Side-chain swaps in a nanobody against a Rickettsia acyltransferase

The target was acyl-[acyl-carrier-protein]--UDP-N-acetylglucosamine O-acyltransferase from Rickettsia conorii, possibly a single domain of it: MKKLFRSYDTALELEPNEPVIYFNKGNIYFNIEEYELAIKMYNKTIQLNPDDFKAYVNKGIVLGILKKYNLALKAFDAALKLNINDYKAHLNKGLTLEKSGKYDLSLESYNKALELEPNDFETQAQIQAILDMQKAK

The starting binder was a nanobody of 116 residues: QVQLQESGGGLVQAGGSLRLSCVASGRISSDDVMVWFRQAPGKERKFVAAIYRRSTIYAESVKGRFTISRDNAKNTVHLQMNSLKPEDTAVYYCHSTGYGGYISYWGKGTQVTVSS

The site lay on target helices and included a hydrophobic patch (Phe30, Ile61, Ile65), a charged pair (Glu98, Lys99) and a mixed surface running from Phe121 through Glu122 to Asp132. Of the nanobody's three binding loops, CDR3 covered the patch and reached Glu122, while CDR1 and CDR2 shared the rest with some help from the framework. Numbering is sequential along each chain and follows no antibody scheme.

Every structure and outcome here was computed, and none was measured in a laboratory. Each round began from the best design so far, the parent, and was judged against it.

Round 1. The swaps V33K in CDR1 and Y52N in CDR2 sharply decreased predicted affinity. In the parent, binder Val33 lay against target Glu122 and Gln126, while binder Tyr52 hydrogen-bonded to target Glu98 and covered Ala125, Gln126 and Ala129. The variant could not be placed reliably on the target. Losing the ring or crowding in a lysine might have been responsible.

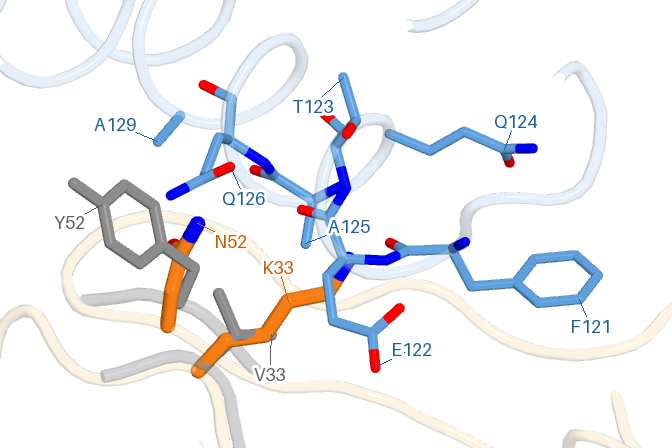
V33K and Y52N laid onto the parent's pose near target Glu122, Gln126 and Ala129, with old side chains gray, new ones orange and target residues blue. In every panel, a dashed line is a polar contact in that particular model; the discussion ignores those that don't recur across predictions.

Round 2. With S55T in CDR2 and T97L in CDR3, computed binding went down. Binder Thr55 preserved serine's contacts with target Gln128, Ala129 and Asp132. Binder Leu97 reached target Leu91 but lacked the hydroxyl with which threonine had bonded to Glu122. The pose shifted, and the missing hydrogen bond was a plausible cause, although neither swap was tested alone.

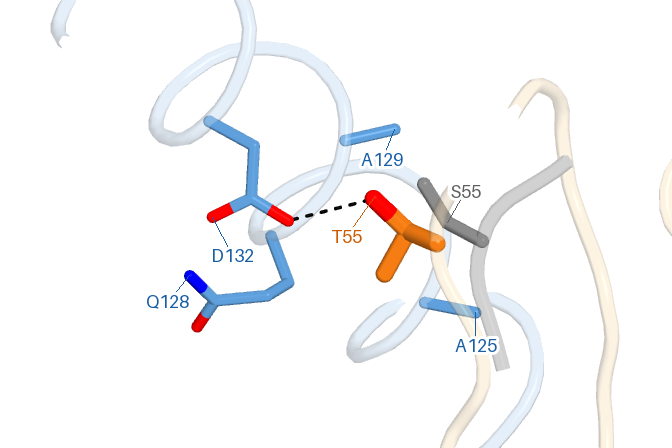
S55T beside target Gln128, Ala129 and Asp132.

Round 3. The single CDR3 swap Y102R was predicted to stabilize the complex greatly, and the variant became the parent. Tyrosine had rested against target Val57, Ile61 and Lys88. Arginine kept Ile61, reached Phe30 and hydrogen-bonded to target Asn31. Its long hydrocarbon stem and polar tip probably suited this border between hydrophobic and polar surface. Nearby, binder Tyr99 exchanged some packing for a hydrogen bond to target Glu33.

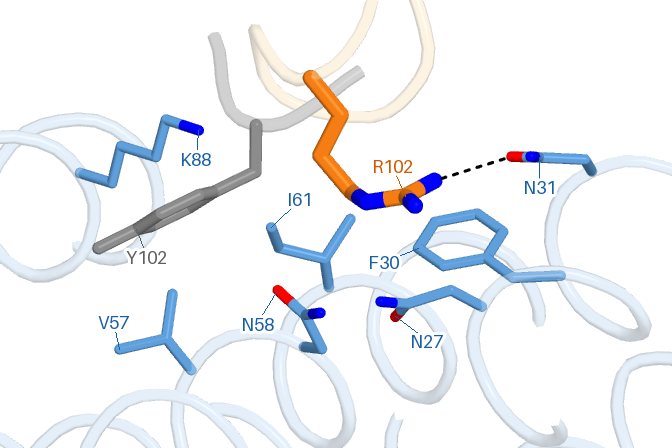
Y102R among target Phe30, Asn31, Ile61 and Lys88.

Round 4. Combining T97F and Y99M in CDR3 gave a design inferior by the score. Binder Phe97 touched target Glu122 without hydrogen-bonding to it. Binder Met99 lay against target Ile65 and Leu95, whereas tyrosine had engaged Phe30 and Glu33. Binder Arg102 also lost its bond to target Asn31, so the new nonpolar contacts apparently failed to repay the polar ones surrendered.

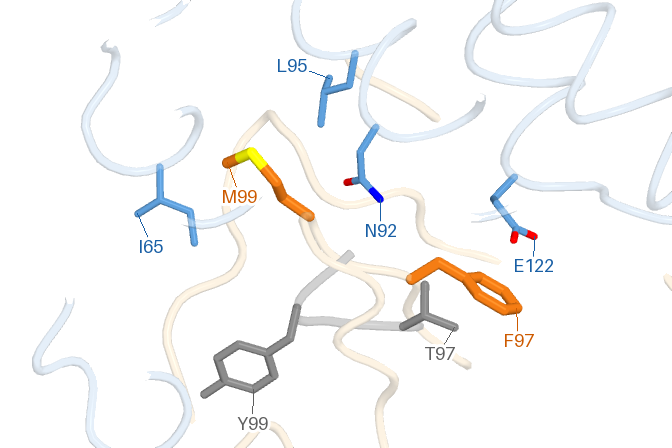
T97F and Y99M near target Ile65, Leu95 and Glu122, with the parent laid onto the new pose.

Round 5. Computed binding went down steeply with Y52R in CDR2 and S96P in CDR3. Binder Arg52 formed a salt bridge with target Glu98 but gave up tyrosine's packing against Ala125 and Gln126. The pose moved, and binder Arg53 lost its own bridge to Glu98. Binder Ser96 had only grazed target Glu122, but proline restricts the backbone and may have added to the damage.

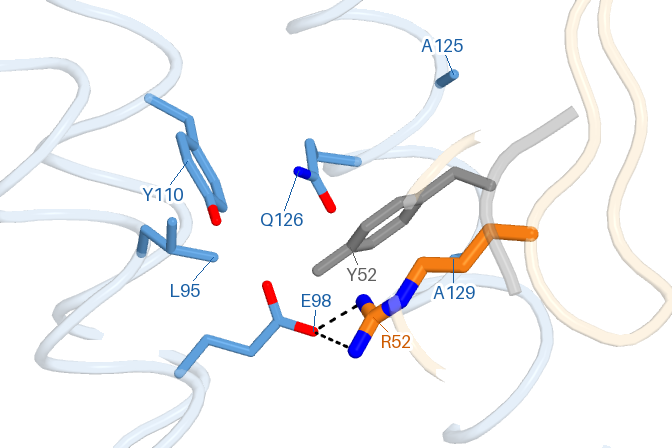
Y52R beside target Glu98, Ala125, Gln126 and Ala129.

Round 6. Two CDR2 swaps, R53N and S55I, were predicted to destabilize the complex severely. They removed the charge that had paired with target Glu98 and the hydroxyl that had bonded to target Asp132. No dependable pose emerged, so the new contacts were unknown, but the result suggested that at least one of these acidic residues needed its partner.

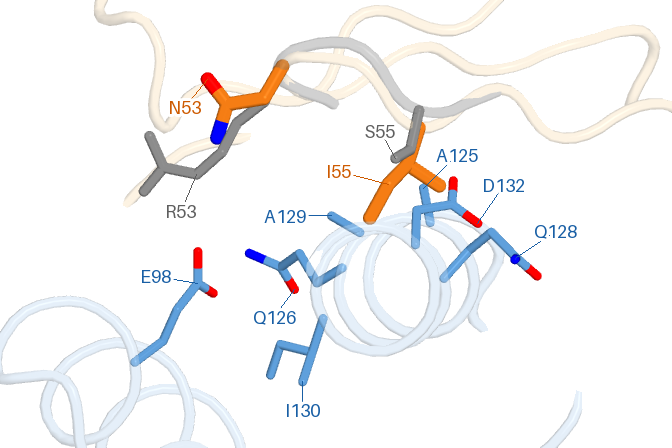
R53N and S55I laid onto the parent's pose near target Glu98, Gln128 and Asp132.

Round 7. The variant carrying V33Y in CDR1 and R53F in CDR2 was far inferior by the score. Its position on the target was also uncertain. Phenylalanine could not reproduce the salt bridge from binder Arg53 to target Glu98, and tyrosine may have been too large for valine's place against target Glu122 and Gln126.

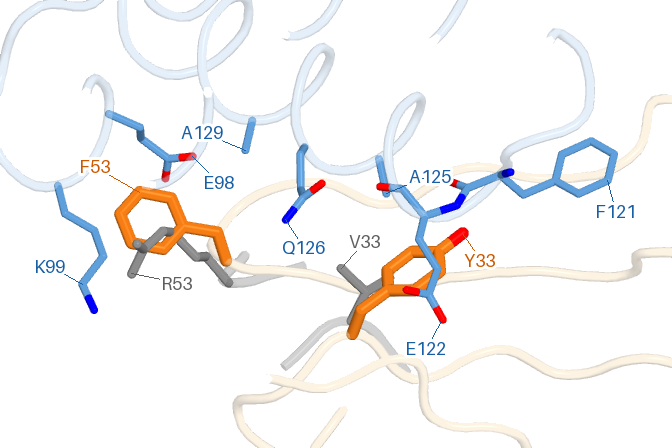
V33Y and R53F laid onto the parent's pose near target Glu98, Glu122 and Gln126.

Round 8. Predicted affinity decreased with T56I in CDR2. Threonine had only brushed target Gln128, and isoleucine made no lasting contact, while binder Arg102 gained a hydrogen bond to target Asn27. The contacts did not explain the decline.

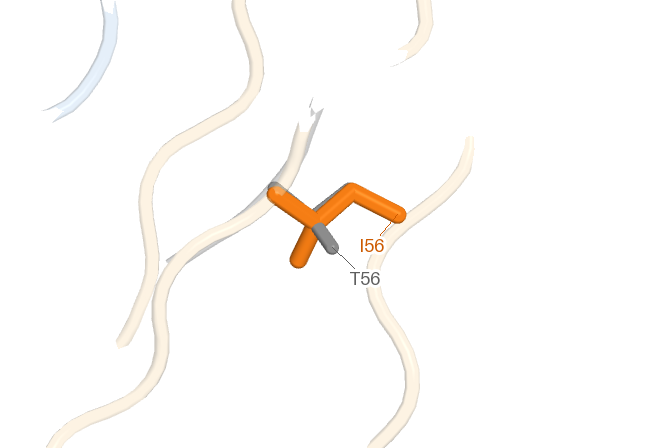
T56I, with no target residue near enough to be drawn.

Round 9. The adjacent CDR3 swaps T97S and G98L increased predicted affinity, and both were carried forward. Binder Ser97 retained the hydrogen bond to target Glu122, which binder Leu98 scarcely reached. The larger change was at binder Tyr99, which released target Glu33 and settled against Ile61, Ile65 and Leu95. Replacing a flexible glycine may have favored this arrangement, but the two swaps' effects could not be separated.

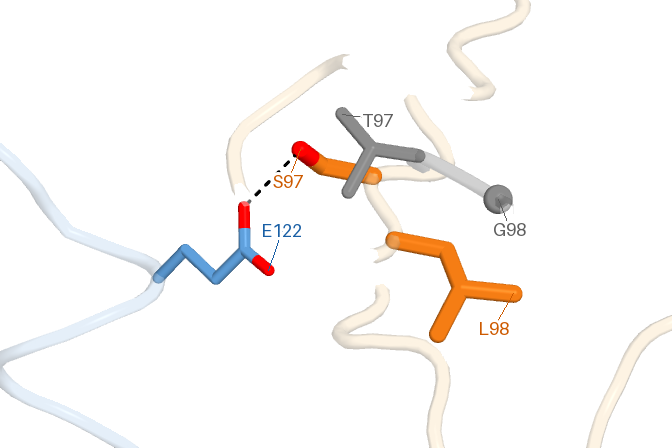
T97S and G98L beside target Glu122.

Round 10. Introducing V33N in CDR1 and S97N in CDR3 was predicted to destabilize the complex. Binder Asn33 added hydrogen bonds to target Gln126 and the backbone of Glu122, where valine had simply packed. However, binder Asn97 and Gly100 no longer bonded to Glu122. Burying an amide costs it its bonds to water, so the additions may have brought little net gain.

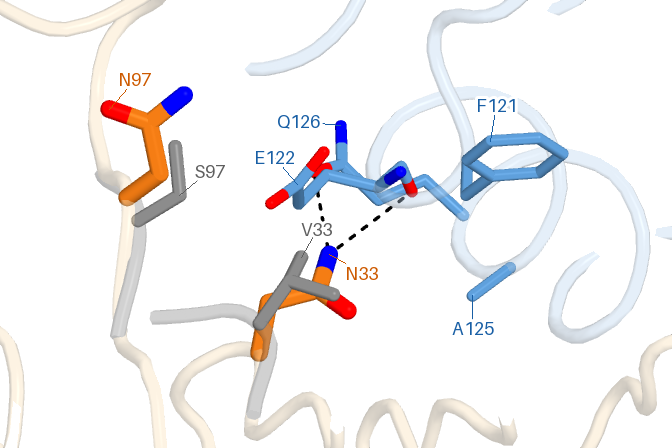
V33N and S97N near target Glu122 and Gln126.

Round 11. When Y52R in CDR2 was paired with the CDR3 reversion R102Y, computed binding went far down. Binder Arg52 bridged to target Glu98 and bonded to Gln126, but did not cover Ala125. In a shifted pose, binder Tyr102 lay against target Lys54, Val57, Asp86 and Lys88 instead of Phe30 and Asn31. These new contacts seemed to be poor substitutes for the parent's.

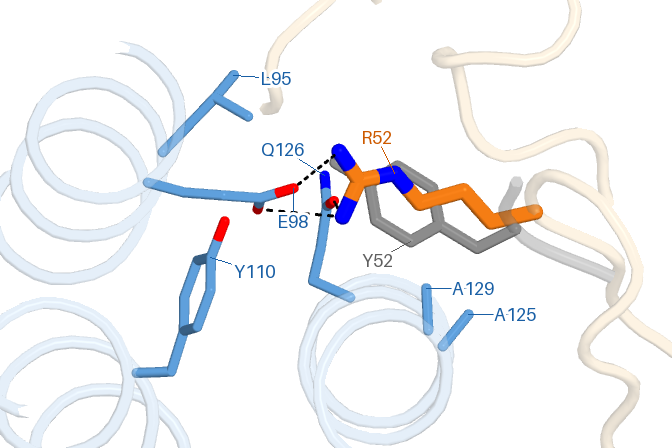
Y52R among target Glu98, Ala125 and Gln126.

Round 12. Two CDR3 reversions, L98G and R102Y, produced a large decrease in predicted affinity. Binder Gly98 lacked even leucine's marginal contact with target Glu122. Binder Tyr102 touched only target Ile61, forfeiting arginine's hold on Phe30 and Asn31. This agreed with round 3 on the value of Arg102, though the glycine may also have contributed.

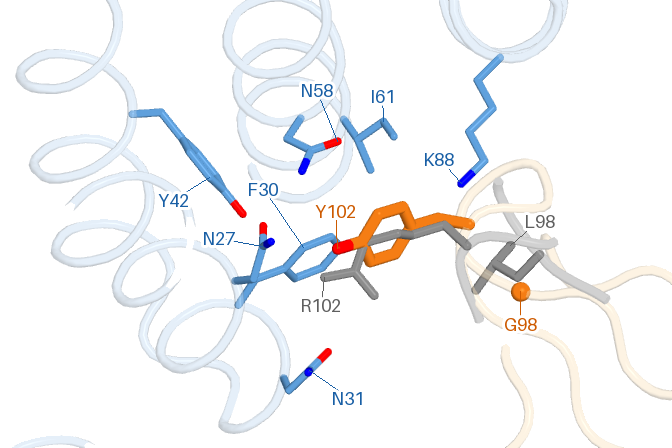
L98G and R102Y with target Phe30, Asn31 and Ile61.

Round 13. On its own, Y99F in CDR3 was markedly inferior by the score. Tyrosine had contacted target Phe30, Ile61, Ile65 and Leu95, and its backbone had bonded to Asn92. Phenylalanine retained only Phe30 and Ile65. Binder Gly100 also let go of target Glu122, and binder Asp31 of target Lys99. The deleted hydroxyl had no evident hydrogen-bond partner on the target, so it may have served to position the ring and loop.

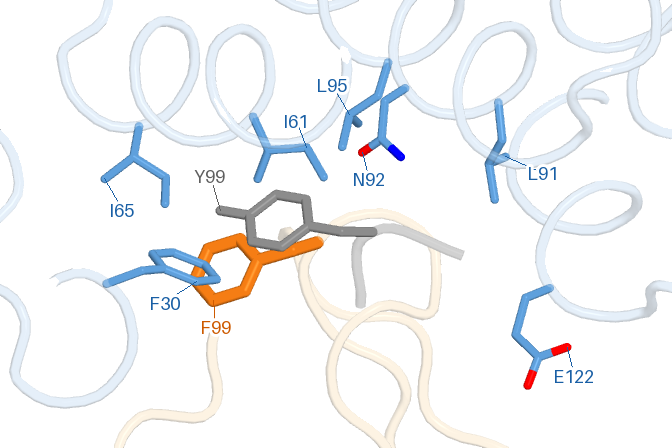
Y99F among target Phe30, Ile61, Ile65, Asn92 and Leu95.

Round 14. With D32S in CDR1 and I103F in CDR3, computed binding went up, and this variant became the parent. Binder Ile103 had hardly reached target Phe30, whereas phenylalanine packed against it, plausibly a favorable meeting of aromatic rings. Neither residue at binder position 32 made a steady contact, but removing a negative charge near a site rich in acids could also have helped.

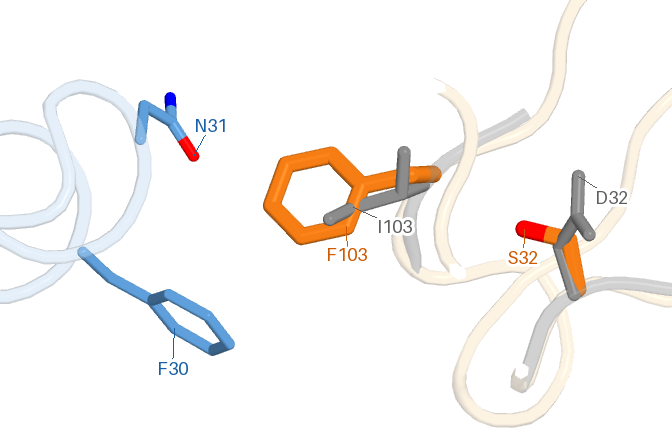
D32S and I103F with target Phe30 and Asn31.

Round 15. Together, Y52R in CDR2 and F103R in CDR3 were predicted to destabilize the complex strongly. Binder Arg52 again paired with target Glu98 and left Ala125. Binder Arg103 traded packing against target Phe30 for hydrogen bonds to Asn31. All three designs containing Arg52 had fared badly, suggesting that a salt bridge could not replace tyrosine's broad face, although each had carried a second swap.

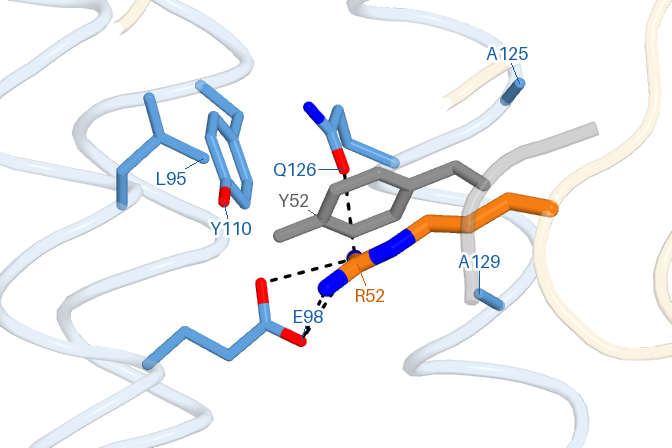
Y52R near target Glu98, Gln126 and Ala129.

Round 16. Predicted affinity decreased sharply after R27I in CDR1 and G100D in CDR3. Binder position 27 had no stable contact before or after. Binder Asp100 lay against target Leu91 and Leu95, and glycine's backbone bond to Glu122 disappeared, as did that from binder Tyr99 to target Asn92. A carboxylate was probably unwelcome beside leucines and another acid.

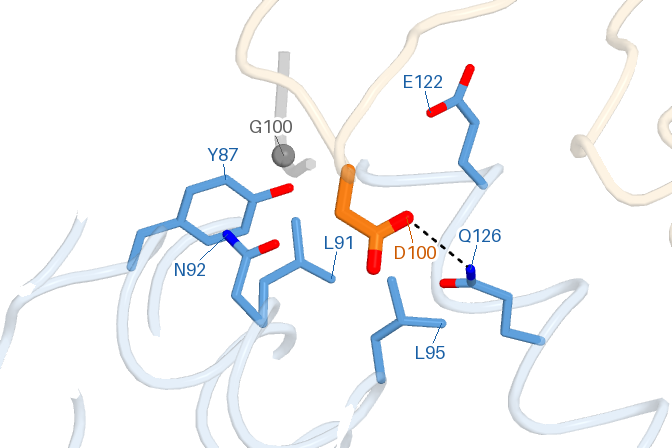
G100D beside target Leu91, Asn92, Leu95 and Glu122.

Round 17. The CDR1 charge reversal D31R left computed binding essentially unchanged, and the parent was retained. Aspartate had touched target Leu95 and formed a salt bridge with Lys99. Arginine still touched Lys99 but bridged to target Glu98 instead. The opposite charges lying side by side on the target apparently offered a partner to either residue.

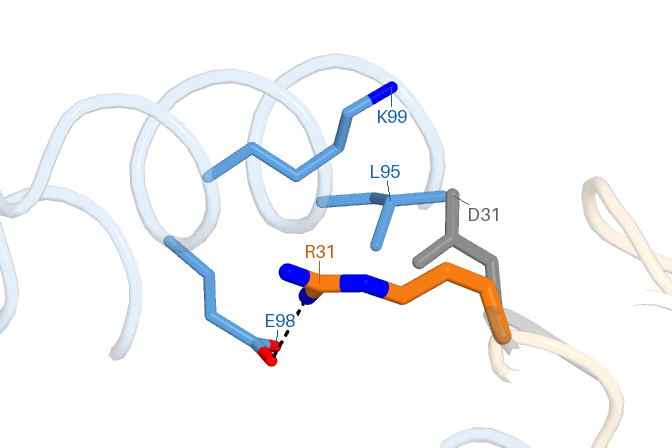
D31R beside target Leu95, Glu98 and Lys99.

Round 18. The reversions S32D in CDR1 and S97T in CDR3 gave a design far inferior by the score. Binder Thr97 kept serine's hydrogen bond to target Glu122 and added packing and a backbone bond, while binder position 32 remained out of steady contact. Binder Asp31 lost its contacts with target Leu95 and Lys99. The restored charge may have disturbed CDR1, but the contacts did not clearly account for so large a decline.

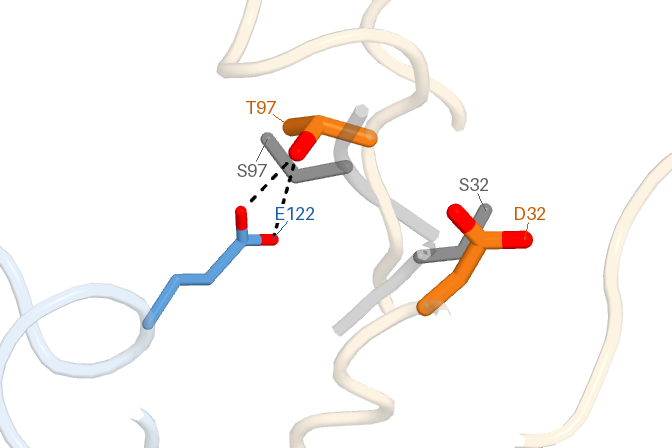
S32D and S97T with target Glu122.

The best design overall came from round 14. It carried D32S, T97S, G98L, Y102R and I103F, had a confidently modelled interface, and far exceeded the starting nanobody in predicted affinity.

Its sequence was: QVQLQESGGGLVQAGGSLRLSCVASGRISSDSVMVWFRQAPGKERKFVAAIYRRSTIYAESVKGRFTISRDNAKNTVHLQMNSLKPEDTAVYYCHSSLYGGRFSYWGKGTQVTVSS

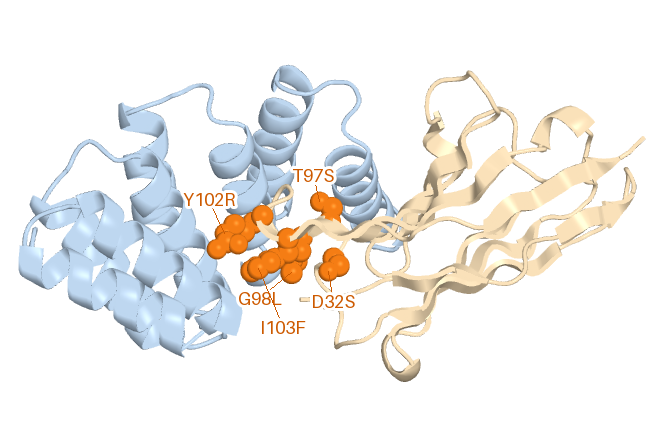
The whole final complex, with the target pale blue, the binder pale orange and side chains that differ from the start as orange spheres.

The predictions favored a binder whose CDR3 covered the target's hydrophobic patch with a tyrosine at position 99 and joined target Phe30 to Asn31 with an arginine at 102. Single swaps supported both choices. Paired swaps, which were weaker evidence, favored an aromatic ring at binder position 103 together with an uncharged serine at 32, and a small hydrogen-bond donor for target Glu122 at 97 together with leucine at 98.

Elsewhere on the binder, the favored designs kept a compact Val33, Gly100 for its backbone bond, Tyr52 spread over the target helices, Arg53 paired with target Glu98, and Ser55 bonded to target Asp132. Binder position 31 tolerated either charge. The predictions argued against phenylalanine at binder position 99, tyrosine at 102 and isoleucine at 56, and less certainly against arginine at 52 or 103, bulky residues at 33 or 97, and an acid at 100. Added polar contacts generally did not compensate for disturbing the packing and hydrogen bonds already in place.